User: The target is a fungal Dopa-dioxygenase.

Target sequence: MQLSDVPNLEQYNPSSDIGQVLENEVKEWHFHIYFLQRNEEQHKAALALRDSVLRLRRDGAFIAVPLHRVNTEPIGPHPAGSYEIWCPSESFASVFSYLCMNRGELSILVHPLTKEERASVFDVPLQYPSLGVGYSSTRQGPTIEERKIEGSRIDKILRDNEPEAAPAPED

Starting minibinder: GLPPFMVIFKQADPKNEKILEVTAIYRKKSGEEVEVPIFKNPKGATLKEKRKVVKRVLEVYLEYIRS

Folding the sequences together gives this model.
């Protein structure tokens, strides 16, 4: 977006389409998965959840970037064990919905990254088509084979360009 | 510090029931902190309810950016 494209207040007429307004301001979302670090069952569940997200990305369900670092003690504002998952705005609804269904008893903090906090993590994924995972989409979705091909492509891009990204399991 | 806009998913019952509780929290430019309950269901959320939660999160985010 060029600086000359910023509208003044008299020209500002935001769309009633929430998705369009947020797309211009939010490029990615971050998820922090919390677990009680001395509770072996929660710690195992937290890592299993991360593995599940990695498998879904590998299999083309959405684009998400779970990080390899797992904090086993409080750090900064985070009061328990934690790890992060980053995702582009195009995948937010899919990743958010998956976590709602599958987090079990784990607490999750979700926040967007605004233009002021812009991360370059998804510059590479933004050059590639988002994988459509629309529950209400009217278009015909890709086959499982097509999703796995796209997921492998995204996984390779992340491995080549994002050192903090956790690799998908090889199972 | 914590981000000025966030959404927290937490277990509402520590006795290990699978309860979906979703709360948005944001900080105005004035420093005032606003808490918006979005969803609470002791049986979890259906797919339709999850779509409403996503929409509601985005609506609250718009309130935050306008604050």
């Amino acid at each position: 977006m060029q600086l000359s494209d910023v509208p003044n207040l008299e020209q500002y007429n935001p769309s009633s389409d929430i998705g369009q307004v947020l797309e211009n301001e939010v490029k990615e979302w971050h998820f922090h998965i919390y677990f009680l670090q001395r509770n072996e069952e929660q710690h195992k569940a937290a890592l299993a959840l991360r593995d599940s997200v990695l498998r879904l990305r590998r299999d083309g369900a959405f684009i998400a970037v779970p990080l390899h670092r797992v904090n086993t003690e409080p750090i900064g504002p985070h009061p328990a064990g934690s790890y992060e998952i980053w995702c582009p705005s195009e995948s937010f609804a899919s990743v958010f919905s998956y976590l709602c269904m599958n987090r079990g008893e784990l607490s999750i903090l979700v926040h967007p990254l605004t233009k002021e906090e812009r991360a370059s993590v998804f510059d590479v994924p933004l050059q590639y088509p988002s994988l459509g995972v629309g529950y209400s989409s009217t278009r015909q979705g890709p086959t499982i084979e097509e999703r796995k091909i796209e997921g492998s492509r995204i996984d390779k891009i992340l491995r080549d360009n994002e050192p903090e990204a956790a690799p998908a399991p090889e199972d | 510090g914590l981000p000025p806009f966030m959404v927290i998913f937490k277990q509402a019952d520590p006795k290990n029931e699978k309860i979906l509780e979703v709360t948005a929290i944001y900080r105005k430019k004035s420093g005032e902190e606003v808490e918006v309950p979005i969803f609470k269901n002791p049986k979890g959320a259906t797919l339709k309810e999850k779509r409403k939660v996503v929409k509601r999160v985005l609506e609250v985010y718009l309130e935050y950016i306008r604050s």

Reply: All structures and effects on binding here are computed from a model's assessment of the interface, not measured.

User: What does L58I do in the binder's helix?

Reply: It scores below the starting design, which remains the parent sequence. L58 rests against the target's I18 and W29, whereas the variant cannot be placed reliably. Isoleucine branches closer to the backbone and may fit this hydrophobic patch less well.

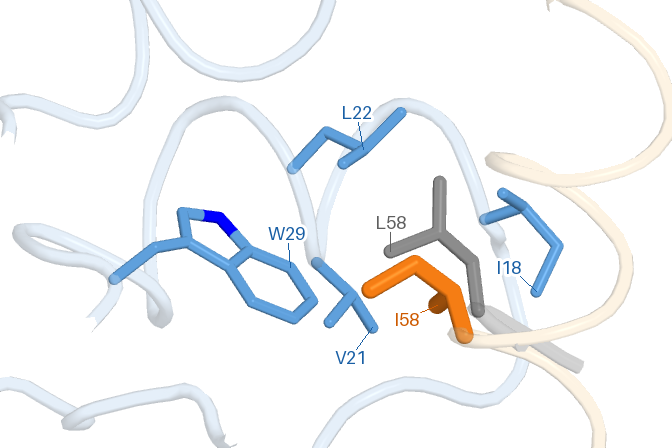
L58I, with the old side chain gray, the new one orange, and target residues I18, V21, L22 and W29 blue. Only one of the repeated predictions is pictured each time, with dashes for its possible hydrogen bonds; only those that persist from model to model count as bonds in the text.

User: And F9Y, in the first strand?

Reply: The calculation disfavors it. F9 sits among the target's F96, C100, R103, I108 and V110, with a backbone hydrogen bond to I108. With tyrosine the binding mode is uncertain, perhaps because its hydroxyl is costly to bury in mostly nonpolar surroundings.

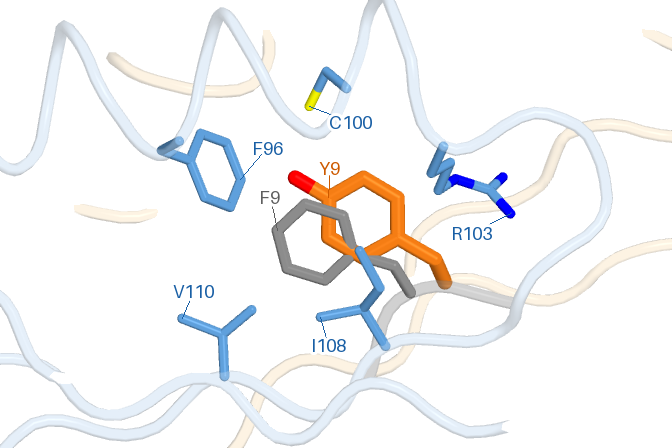
F9Y with target residues F96, C100, R103, I108 and V110.

User: What about the loop edit Q11T?

Reply: It is predicted to be harmful. Q11 lies against the target's E105, but the threonine variant gives no dependable structure to explain the loss.

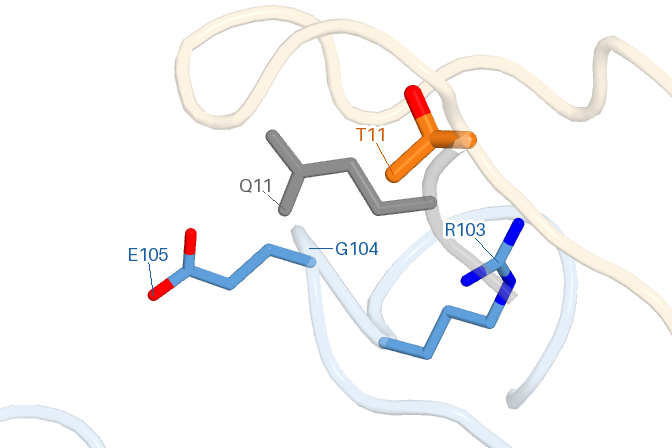
Q11T with target residues R103, G104 and E105.

User: How does L2R fare, near the N-terminus?

Reply: It scores below the parent sequence. L2 touches the target's P77, a nonpolar contact that a charged side chain may serve poorly, though the variant's placement is unresolved.

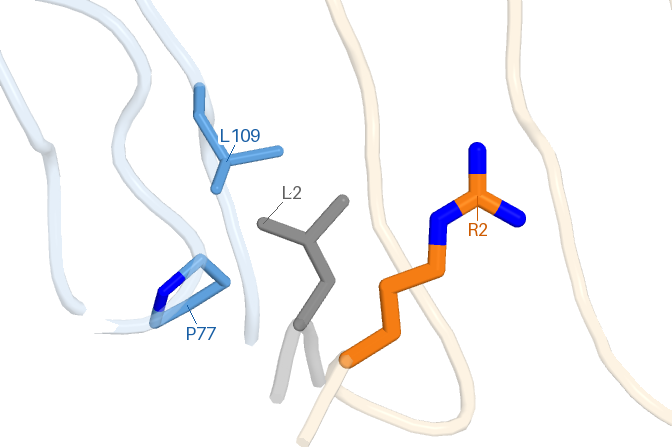
L2R with target residues P77 and L109.

User: And L20R, in the second strand?

Reply: This edit is disfavored. L20 grazes the target's R103, so arginine might bring like charges together, but the modelled complex is too uncertain to confirm that.

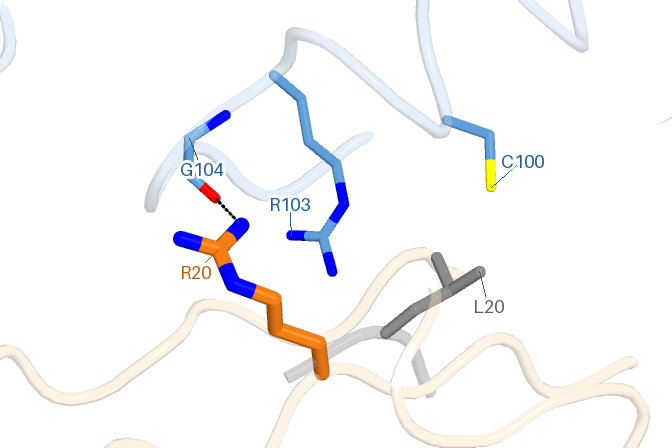
L20R with target residues C100, R103 and G104.

User: What about L20F instead?

Reply: It also scores lower, leaving the parent sequence unchanged. No trustworthy arrangement replaces leucine's light touch on target R103. Phenylalanine is uncharged, so bulk could be the problem both replacements share.

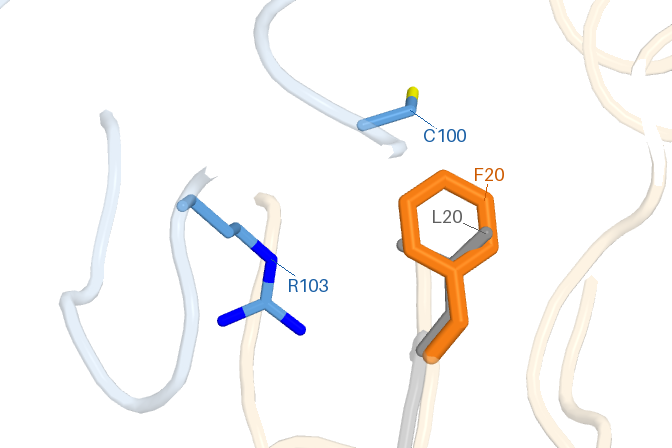
L20F, laid onto the earlier design's pose, with target residues C100 and R103.

User: What happens with Q11S and K50L together?

Reply: This variant scores far above the parent sequence and takes its place. In the binder's helix, K50 contacts the target's C100 and M101; leucine keeps both and adds S97, plausibly suiting this uncharged helical surface better. S11 gives up glutamine's contact with target E105 and only brushes R103, while binder E17 now meets E105 despite their like charges. Neither edit can be credited alone.

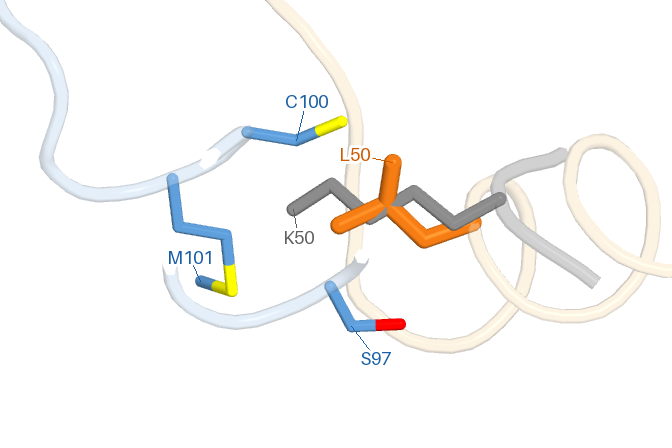
K50L with target residues S97, C100 and M101.

User: What does I65M do, near the end of the helix?

Reply: It is disfavored by the calculation. Both side chains only skim the target's E25, and binder E17 gains a contact with target G104. These contacts do not explain the drop.

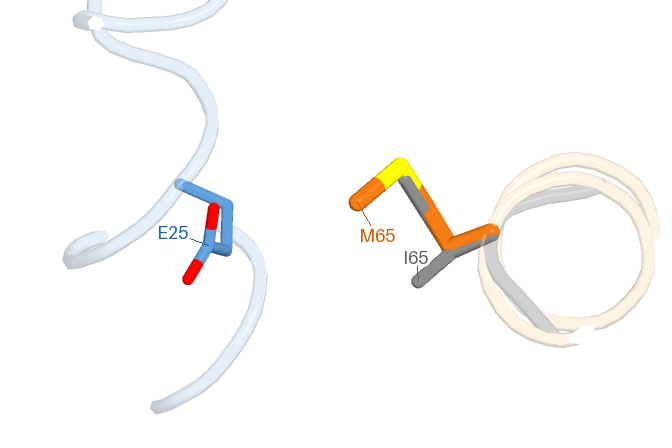
I65M with target residue E25, the old binder laid onto the new pose.

User: And L20F combined with L58A?

Reply: The pair is predicted to be very harmful. In the current parent sequence, L20 touches target C100, and L58 nestles among target I18, L22, W29 and F92. The variant has no reliable placement. Alanine probably leaves that pocket underfilled, but L20F is unfavorable alone in the starting design, so both may contribute.

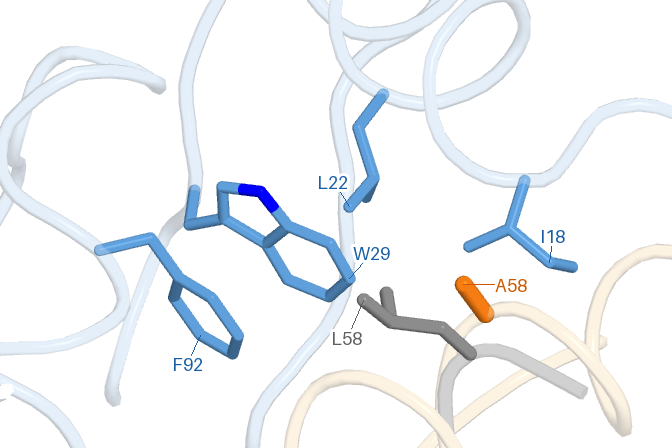
L58A with target residues I18, L22, W29 and F92.

User: How about V7I, in the first strand?

Reply: It scores far below the parent sequence. Isoleucine keeps valine's backbone hydrogen bond to target V110 and adds packing against F96 and V110, while binder Y61 reaches target V21. Those gains do not account for the result, though the extra carbon might crowd the paired strands.

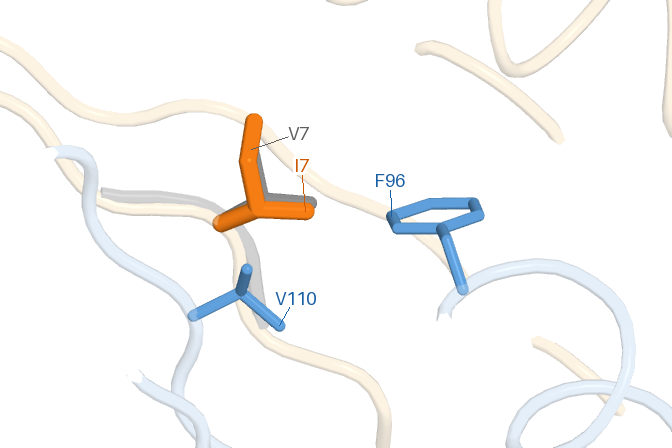
V7I with target residues F96 and V110.

User: What about I65R?

Reply: The calculation favors it, and it joins the parent sequence. Where isoleucine hardly reaches the target's E25, arginine forms a salt bridge with it. Since methionine scores lower here, positive charge probably matters more than length alone.

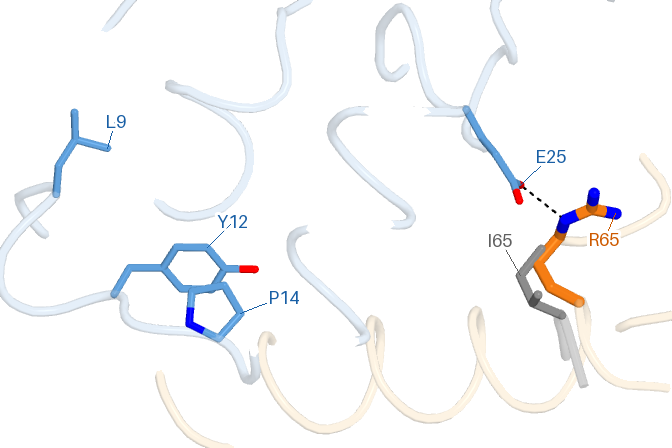
I65R with target residues L9, Y12, P14 and E25.

User: And I19G, in the loop before the second strand?

Reply: It is predicted to be helpful and is carried forward. Both residues hydrogen-bond to target R103 through their backbone, so the contacts leave the gain unexplained. Glycine may let the loop turn with less strain.

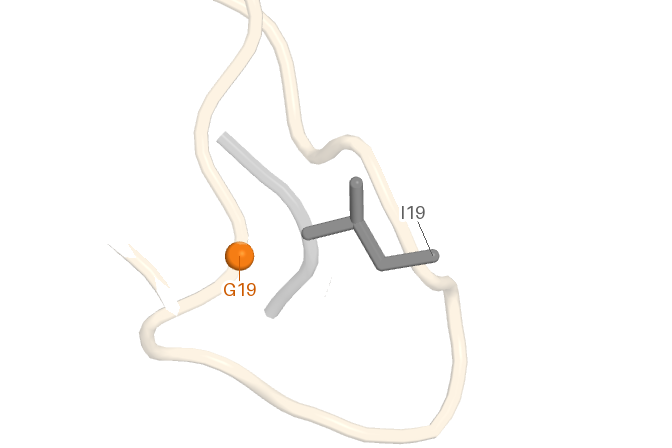
I19G, with no target residue close enough to be drawn.

User: What do P3D and L58I do together?

Reply: They score below the parent sequence. In the binder's N-terminal loop, D3 keeps proline's contact with target H111 and adds a hydrogen bond to it, but brings negative charge near target E117. I58 still touches the target's I18 and L22 but loses W29 and F92. That fits the earlier L58I result, although repulsion at D3 may also count.

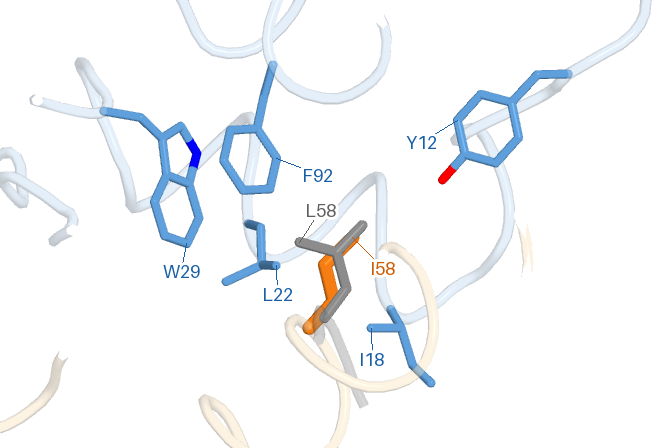
L58I with target residues Y12, I18, L22, W29 and F92.

User: How does F9I fare?

Reply: It is predicted to be harmless, scoring about level with the parent sequence, which keeps F9. Isoleucine preserves the backbone hydrogen bond to target I108 and most of the packing, losing target L99, while binder V57 loses target F96. Taken with F9Y, this suggests that nonpolar character matters more here than an aromatic ring.

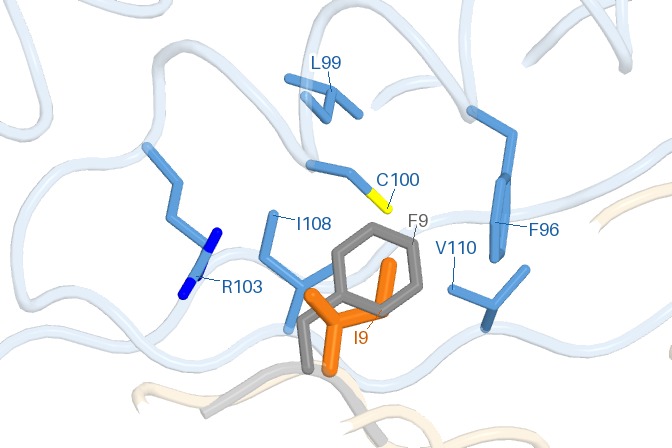
F9I with target residues F96, L99, C100, R103, I108 and V110.

User: What about M6L with L20Y, one in each of those strands?

Reply: The calculation strongly disfavors the pair. Binder position 6 still touches target L109, and position 20 still touches target C100, so the contacts offer no explanation. Tyrosine fits the pattern of larger residues faring poorly at 20, but its effect cannot be separated from that of M6L.

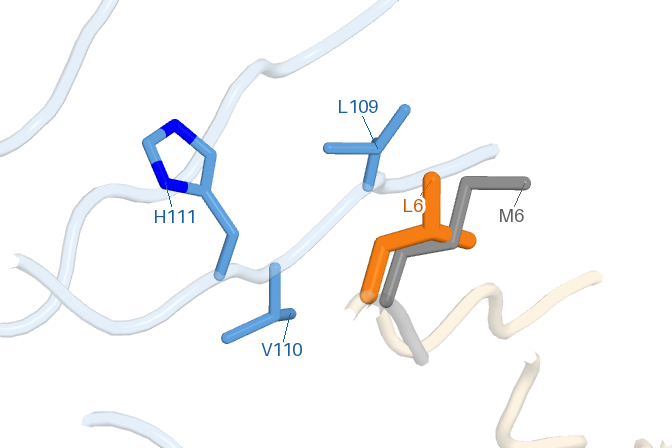
M6L with target residues L109, V110 and H111.

User: And S11E?

Reply: It scores about the same, and the parent sequence keeps S11. Serine just brushes target R103, whereas glutamate lies against target E105. Regaining that contact brings no evident benefit.

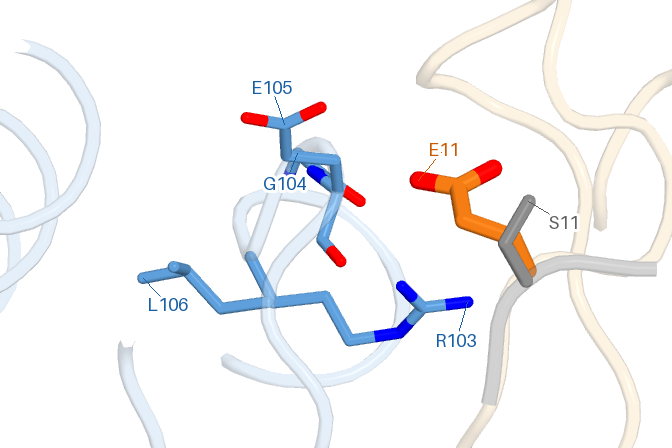
S11E with target residues R103, G104, E105 and L106.

User: Which design ranks best overall?

Reply: The variant carrying Q11S, I19G, K50L and I65R scores far above the start, and its interface is predicted with confidence.

Its sequence: GLPPFMVIFKSADPKNEKGLEVTAIYRKKSGEEVEVPIFKNPKGATLKELRKVVKRVLEVYLEYRRS

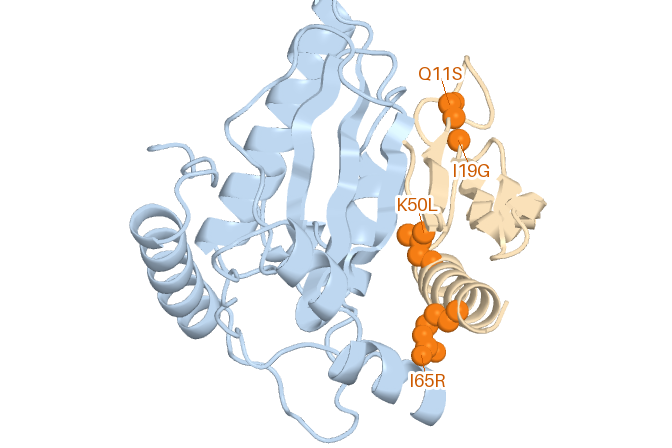
The final complex, with the target pale blue, the binder pale orange, and side chains that differ from the start as orange spheres.

User: What does this target want from a binder?

Reply: The predictions favor a strand that pairs with the target's own, alongside a helix presenting a hydrophobic face. In the strand, binder V7 and F9 make backbone hydrogen bonds to target V110 and I108. Position 7 prefers valine to isoleucine, while 9 accepts phenylalanine or isoleucine. The backbones of binder K10 and G19 hold target R103, with glycine favored over isoleucine at 19.

Along the helix, binder V53, V54 and V57 cover target F96, L58 fills the pocket by target W29, and Y61 and L62 meet target V21. Leucine at 50, favored together with serine at 11, lies on target C100 and M101. Arginine at 65 complements target E25.

The calculations argue against tyrosine at binder position 9, threonine at 11, arginine at 2, residues larger than leucine at 20, and isoleucine or probably alanine at 58. Side-chain shape and charge appear to matter more than simply adding contacts.